Engineer: The surface this antibody Fv covers is a mostly helical, lysine-rich face of a phage protein from Clostridia.

Target: MELSKDERIKKEIKRLKKLYKNLPKDKLSAVTSLIQNAAFMSVTLEDLQKAINENGCISTYQNGENQWGTKKSPEADVYNTMIKNYSAIIKQLTDMLPKEEQSSVKDELIDFIKAAK

Starting Fv: VH: DVQLQESGPSLVKPSQTLSLTCSVTGDSISKGFWSWIRKFPGNRLEYMGFVGGGISPYYNPSLKSRISITRDTSKNQYYLDLNSVTTEDTATYYCANDDLDYWGQGTLVTVSA VL: DIVLTQSPATLSVTPGNSVSLSCRASQSISDQLHWYQQKSHESPRLLIKYASSRASGIPSRFSGSGSGTDFTLSINSVETEDFGMYFCQQDEDLPETFGGGTKLEIK

Modelled complex:
Amino acid sequence: MELSKDERIKKEIKRLKKLYKNLPKDKLSAVTSLIQNAAFMSVTLEDLQKAINENGCISTYQNGENQWGTKKSPEADVYNTMIKNYSAIIKQLTDMLPKEEQSSVKDELIDFIKAAK
Amino acid sequence: DVQLQESGPSLVKPSQTLSLTCSVTGDSISKGFWSWIRKFPGNRLEYMGFVGGGISPYYNPSLKSRISITRDTSKNQYYLDLNSVTTEDTATYYCANDDLDYWGQGTLVTVSA
Amino acid sequence: DIVLTQSPATLSVTPGNSVSLSCRASQSISDQLHWYQQKSHESPRLLIKYASSRASGIPSRFSGSGSGTDFTLSINSVETEDFGMYFCQQDEDLPETFGGGTKLEIK
């Protein structure tokens, strides 16, 4: 079933909230902001992976009349920047879990990789 | 598409344990969350809890000391155990996926002497 | 727990007429409100997700609106297959909760 981007983000937010169901109330507002950002980034990274798989990492551009060059595609540039930010957020989210749960939850936090088979 | 099917006894005596199985096809229960819901006579629905996500199960506080939800990923099944039942536990029991967009057919469990 | 109050409890309608069903939450649930239909001897069927988004395969005569605490399910030109129970459900906070239902019946 095809979901809109907003629906994919809302579904990811719900999934991440369940992983953090046991957090104390004083941590909840900070976790909510991180979850919202992580959900947006996860969905966006999935879309960027699709675009990169279809179009490659190199694009051509015109640098003036009769001048041509190549550069990384815009999708690849955004992907490289966003994956670093996403990794930082995933580390923050992982660090908020009890240590005994961190290894079992690790694969559940990064759901977009599973969709890219 | 995902399909869920409840199975178990339709009659349970008071004070006994109600035990149900949900069999899932079309998706793996090793990922995501999987739910139990029940519907009482009079059309009142109650969310009972979930299992999955690599974390401890969730149980509705109204049931917490009586309920256990477990899974067997090798069989692609998950289970409901409800201890010390009374006639007030008579209901139709449903299993469902996390989004509650795929439900089993439901199984009526009557608690009666 | 977040209480969802549905009104009216019963709604009698002649096929072809339009109806609106109300769901009110005891605290804000933003757009985390979903609508289900349940006919006799059937499982609940998801109609509307996130207050206003029709689920796959749901006829366009069903629509949802609202956010926060006040939500509405509208059925334009009710058909005979639409009679049954309608439930709202929230998943903003645990435990997830359901409204008491509205019975839509033939007048």

Analyst: The structures and binding outcomes we discuss are all computed, and none is measured. Numbering runs sequentially along each chain. Initially, acidic side chains from VH and VL pair with target K10, K11, K14, K17 and K18, while VH hydrophobic residues lie against target R15, K18, L19 and K21. Each mutant is built on and compared with the incumbent, the best design so far.

Engineer: What does VH S56→F + VL E92→N do?

Analyst: It is predicted to weaken binding greatly. In CDR-H2, S56 made a backbone hydrogen bond to target K21, and in CDR-L3, E92 paired with target K17. The mutant has no reliable placement, and neither substitution can be singled out.

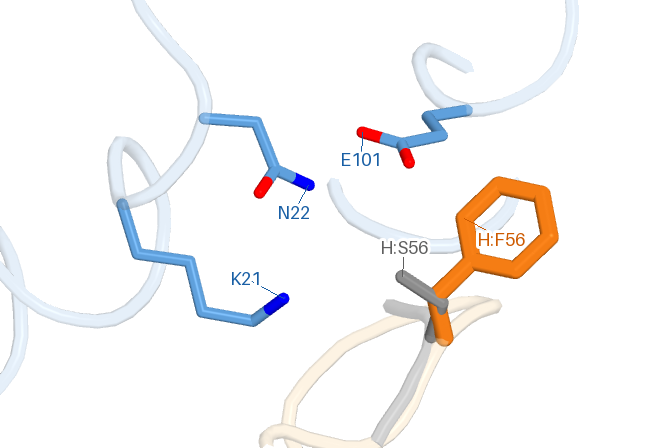
VH S56→F overlaid on the earlier pose near target K21, N22 and E101, with the old side chain gray, the new orange and the target blue. Here and below, any dashes link polar atoms that lie close in one sampled model; the description keeps to bonds found in a majority of the models.

Engineer: And VH D98→R, in CDR-H3?

Analyst: Predicted binding is far weaker. D98 formed a salt bridge with target K18 and a backbone hydrogen bond to K14. Arginine puts positive charge among those lysines, which probably explains why no convincing pose emerges.

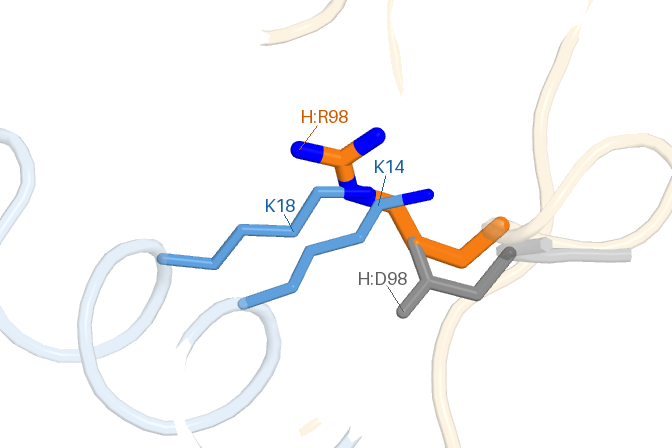
VH D98→R overlaid on the earlier pose, with target K14 and K18.

Engineer: How about VH F50→Q, in CDR-H2?

Analyst: That is predicted to weaken binding sharply, leaving the pose uncertain. F50 rested against target K18 and K21. Lysines have long hydrocarbon stems, which a flat ring presumably covers better than a polar amide.

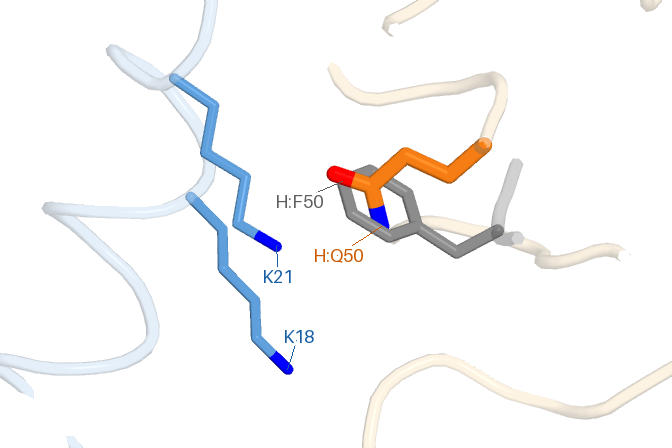
VH F50→Q with target K18 and K21.

Engineer: What happens with VH F33→I, in CDR-H1?

Analyst: Predicted binding hardly changes, so the incumbent stays. F33 touched target R15, K18 and L19, whereas isoleucine holds no consistent contact. The contacts don't explain why that costs so little.

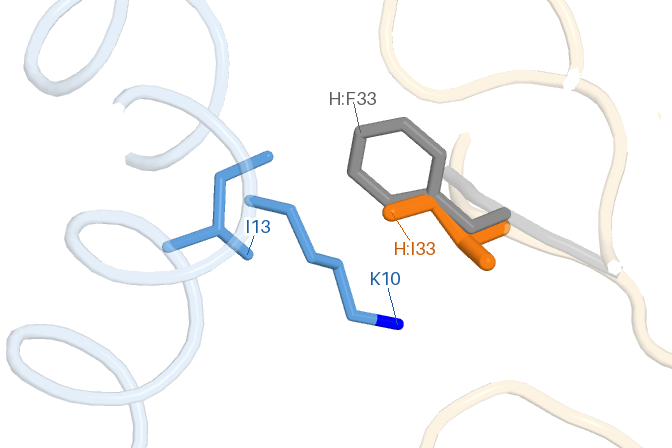
VH F33→I near target K10 and I13, with the old binder overlaid on the new pose.

Engineer: And VL E92→D?

Analyst: It is predicted to leave binding about level and isn't adopted. The shorter acid keeps the salt bridge to target K17 and adds a backbone hydrogen bond, so either length seems acceptable.

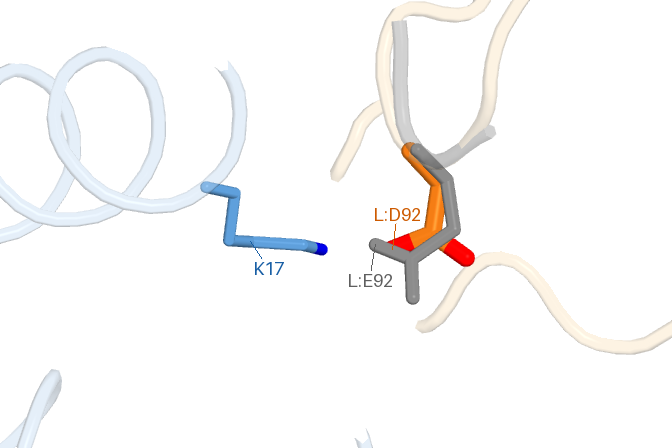
VL E92→D with target K17.

Engineer: What about VH G53→Y, in CDR-H2?

Analyst: This is predicted to strengthen binding and becomes the incumbent. Glycine only grazed target L19, V105 and E108; tyrosine settles against R15, L19 and E108. Filling that space apparently outweighs VH I55 losing touch with target K21.

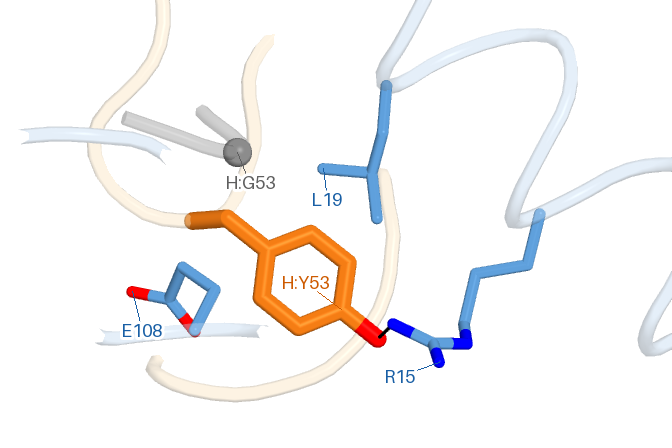
VH G53→Y with target R15, L19 and E108.

Engineer: How does VL Y50→D fare, in CDR-L2?

Analyst: A large loss of binding is predicted, with no dependable pose. The ring lay against target E7 and K10. Aspartate offers much less packing surface and may also repel E7.

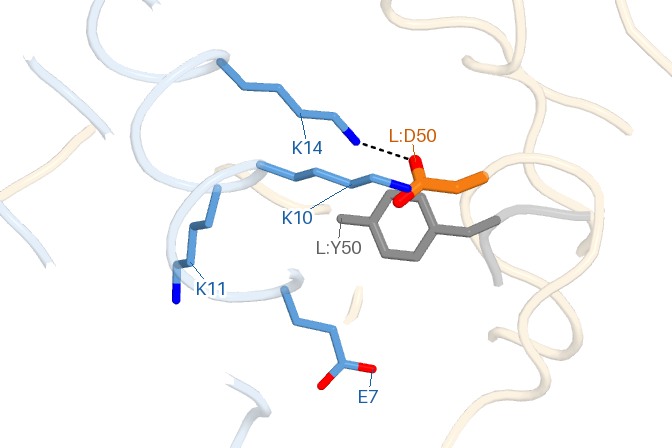
VL Y50→D with target E7, K10, K11 and K14.

Engineer: And VH I55→V, in CDR-H2?

Analyst: Binding is predicted to strengthen, so valine is carried forward. Isoleucine touched target L19 and V105; valine meets E101, while VH S56 loses its hydrogen bond to target K21. The smaller hydrophobic group may fit more easily, but these contacts don't clearly explain the gain.

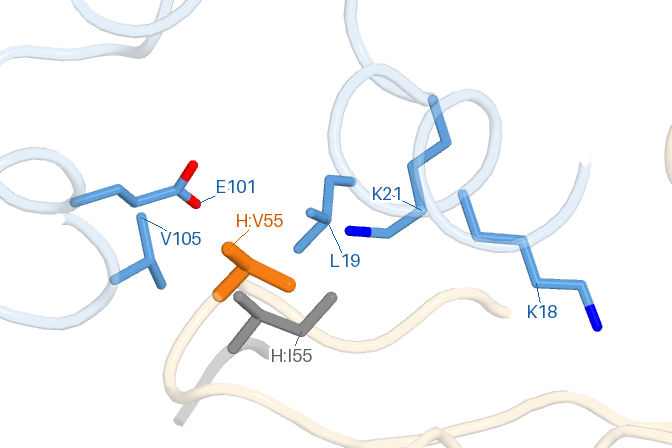
VH I55→V with target K18, L19, K21, E101 and V105.

Engineer: What about VH V55→D?

Analyst: It is predicted to weaken binding severely. Aspartate gives up valine's contact with target E101, plausibly because two acids repel. VH Y53 also loses target R15, although VH S56 regains its bond to K21.

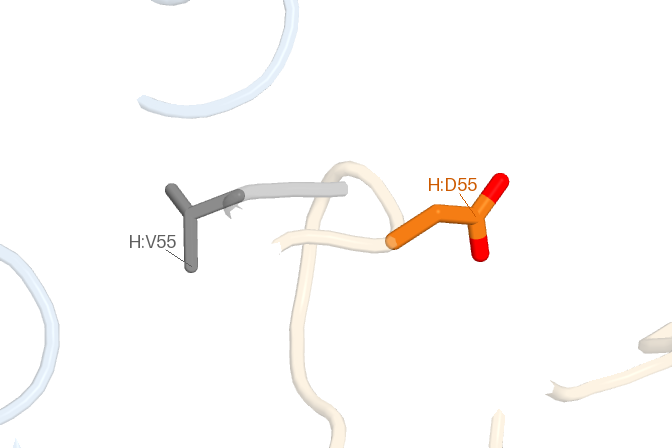
VH V55→D, with the old binder overlaid on the new pose.

Engineer: And VL Q32→N, in CDR-L1?

Analyst: No real change in binding is predicted, and glutamine stays. Neither amide touches the target consistently, so shortening it probably has little to disturb.

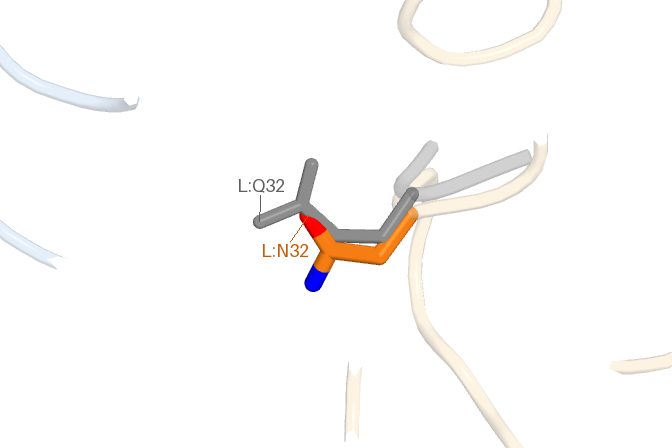
VL Q32→N, with no target residue close enough to draw.

Engineer: What comes of VH F33→Y + Y53→M?

Analyst: Together they are predicted to strengthen binding, making a new incumbent. Y33 still lies against target R15 and K18, drops L19, and gains a hydrogen bond to the R15 backbone, presumably through its hydroxyl. Flexible M53 keeps target L19 and E108 but releases R15. The credit can't be divided between them.

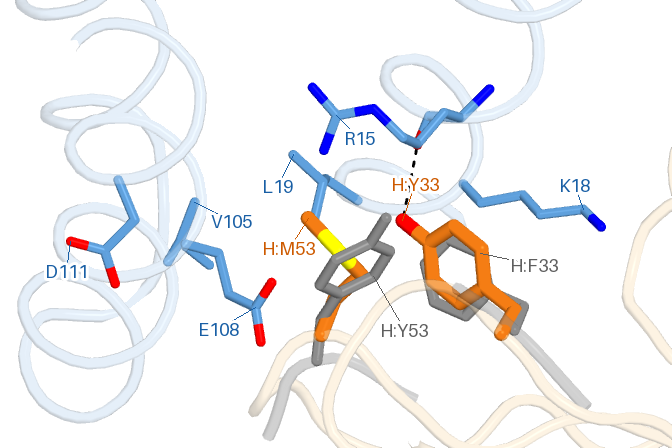
VH F33→Y + Y53→M with target R15, K18, L19, V105, E108 and D111.

Engineer: How about VH S56→N?

Analyst: Predicted binding is essentially unchanged, so serine remains. In this incumbent, its backbone hydrogen-bonds to target K21 and E101, and its side chain to N22 and E101. Asparagine keeps only the backbone bonds, suggesting the others are dispensable.

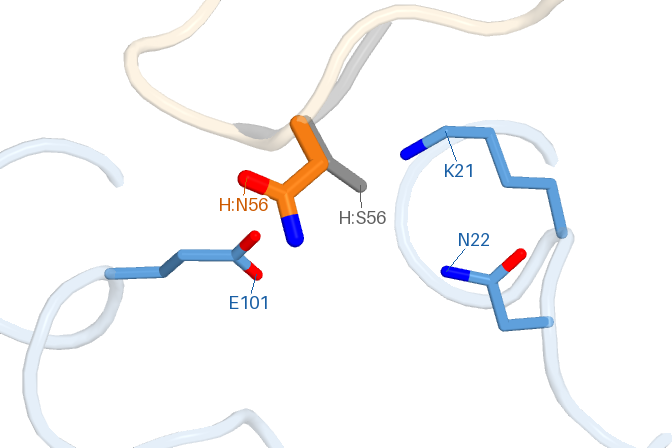
VH S56→N with target K21, N22 and E101.

Engineer: And VH Y33→L?

Analyst: This mutant is predicted to weaken binding. Leucine touches target K18 but loses both the packing and the hydrogen bond at R15. A VH S56 bond to target E101 and the VL E96 salt bridge to K14 also disappear. Isoleucine matched phenylalanine earlier, so the hydroxyl may matter more than the ring alone, though the backgrounds differ.

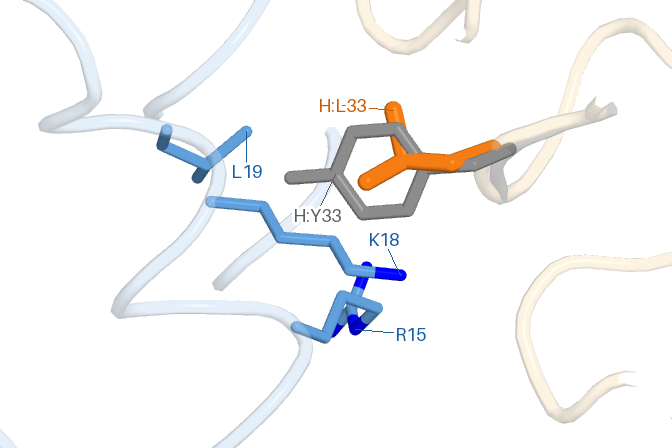
VH Y33→L with target R15, K18 and L19.

Engineer: What does VH S56→L + VL D91→E give?

Analyst: Much weaker predicted binding. L56 retains the backbone bond to target K21 but trades the other hydrogen bonds for packing against E101. In CDR-L3, E91 preserves the salt bridge to target K14. The pose moves, however, separating VH V55 from target L19, and VL Y50 and S53 from E7. Either larger side chain could be responsible.

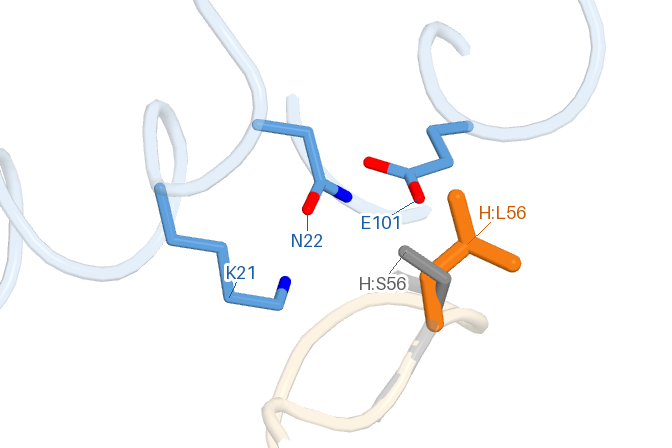
VH S56→L with target K21, N22 and E101.

Engineer: And VH M53→F + VL D91→M?

Analyst: The pair is predicted to weaken binding substantially. F53 keeps target E108 but loses L19, and uncharged M91 merely brushes target K14, where aspartate formed a salt bridge. Since VH 53 accepted tyrosine's ring, I suspect the lost charge, but neither substitution is isolated.

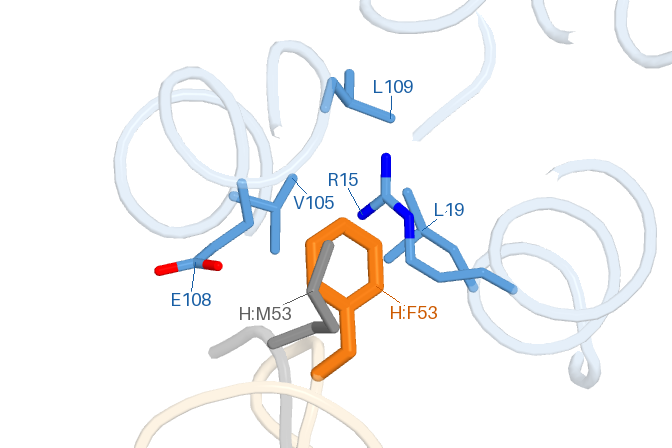
VH M53→F with target R15, L19, V105, E108 and L109.

Engineer: What about VL K49→R + S53→D, in the framework and CDR-L2 respectively?

Analyst: Binding is predicted to stay much the same, and the incumbent stands. K49 had a salt bridge and S53 a hydrogen bond to target E7. Now R49 leans on target L3 and D53 sits near E7's like charge. This edge seems forgiving, though the contacts don't show why.

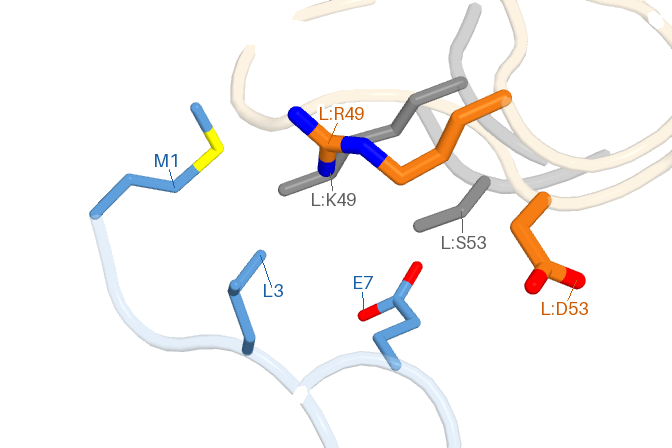
VL K49→R + S53→D with target M1, L3 and E7.

Engineer: And VL Q32→N on the present incumbent?

Analyst: Again predicted binding barely moves, so it isn't kept. Glutamine's faint touch on target K10 disappears, as does the VL E96 salt bridge to K14, a lysine that VL D91 can still pair with.

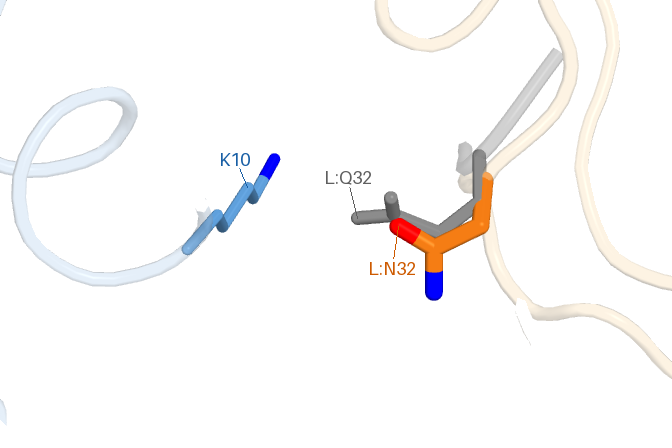
VL Q32→N with target K10.

Engineer: What about VL Y50→D in this background?

Analyst: It is predicted to weaken binding greatly here too. Aspartate swaps packing on target E7 and K10 for a salt bridge to K14. VL Q32 gains a bond to K14 and VH M53 reaches target R15. But VH S56 and D98 lose backbone bonds to target E101 and K14 respectively, and VH D99 loses its packing on K11. Another charge pair apparently cannot replace the ring.

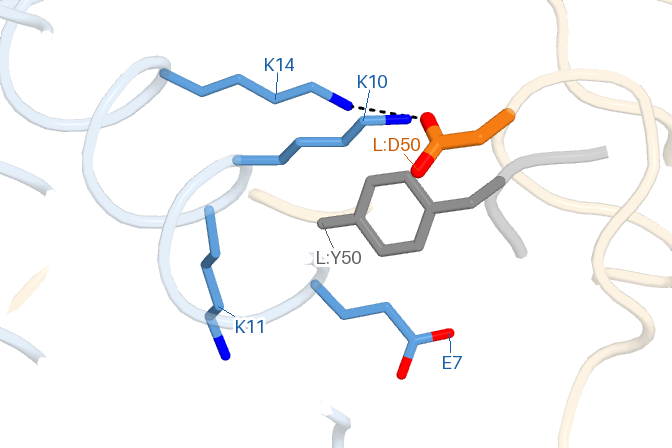
VL Y50→D with target E7, K10, K11 and K14.

Engineer: Which design comes out best overall?

Analyst: The one carrying VH F33→Y + G53→M + I55→V, with VL unchanged. It is predicted to bind far more strongly than the start, although confidence in its interface is only moderate.

Final Fv: VH: DVQLQESGPSLVKPSQTLSLTCSVTGDSISKGYWSWIRKFPGNRLEYMGFVGMGVSPYYNPSLKSRISITRDTSKNQYYLDLNSVTTEDTATYYCANDDLDYWGQGTLVTVSA VL: DIVLTQSPATLSVTPGNSVSLSCRASQSISDQLHWYQQKSHESPRLLIKYASSRASGIPSRFSGSGSGTDFTLSINSVETEDFGMYFCQQDEDLPETFGGGTKLEIK

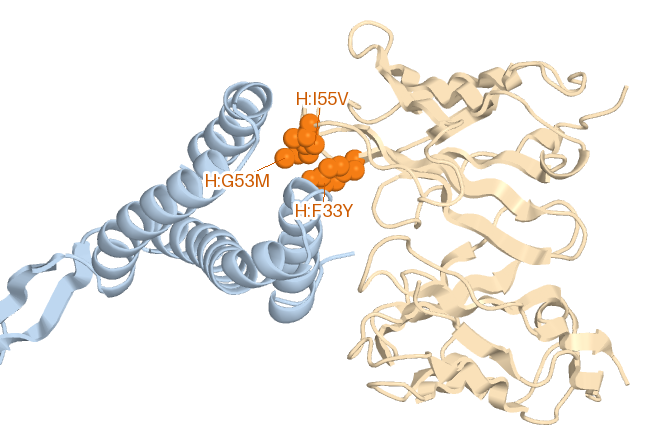
The final complex, with the target pale blue, the binder pale orange and side chains that differ from the start as orange spheres.

Engineer: So what does this target want from a binder?

Analyst: The predictions favor acids facing its lysines: VH D98 at target K18, VH D99 at K11, VL D31 at K10, and VL D91 and E96 at K14. Of these, only D98 is changed on its own, so the others rest mainly on contacts. They also favor rings along the long charged side chains: VH F50 against target K18 and K21, VL Y50 against E7 and K10, and VH Y33 bonding to the R15 backbone.

Around target L19, they prefer a substantial side chain at VH 53, methionine or tyrosine, and a compact hydrophobic valine at VH 55. Serine or asparagine suits VH 56, while VL 32, 49 and 53 tolerate the changes tried, and VL 92 accepts either acid.

They argue against positive charge at VH 98, glutamine at VH 50, leucine at VH 33, and aspartate at VH 55 or VL 50, even on so basic a surface. Bulky hydrophobic groups at VH 56 and replacements for VL D91 are also suspect, though seen only in paired substitutions.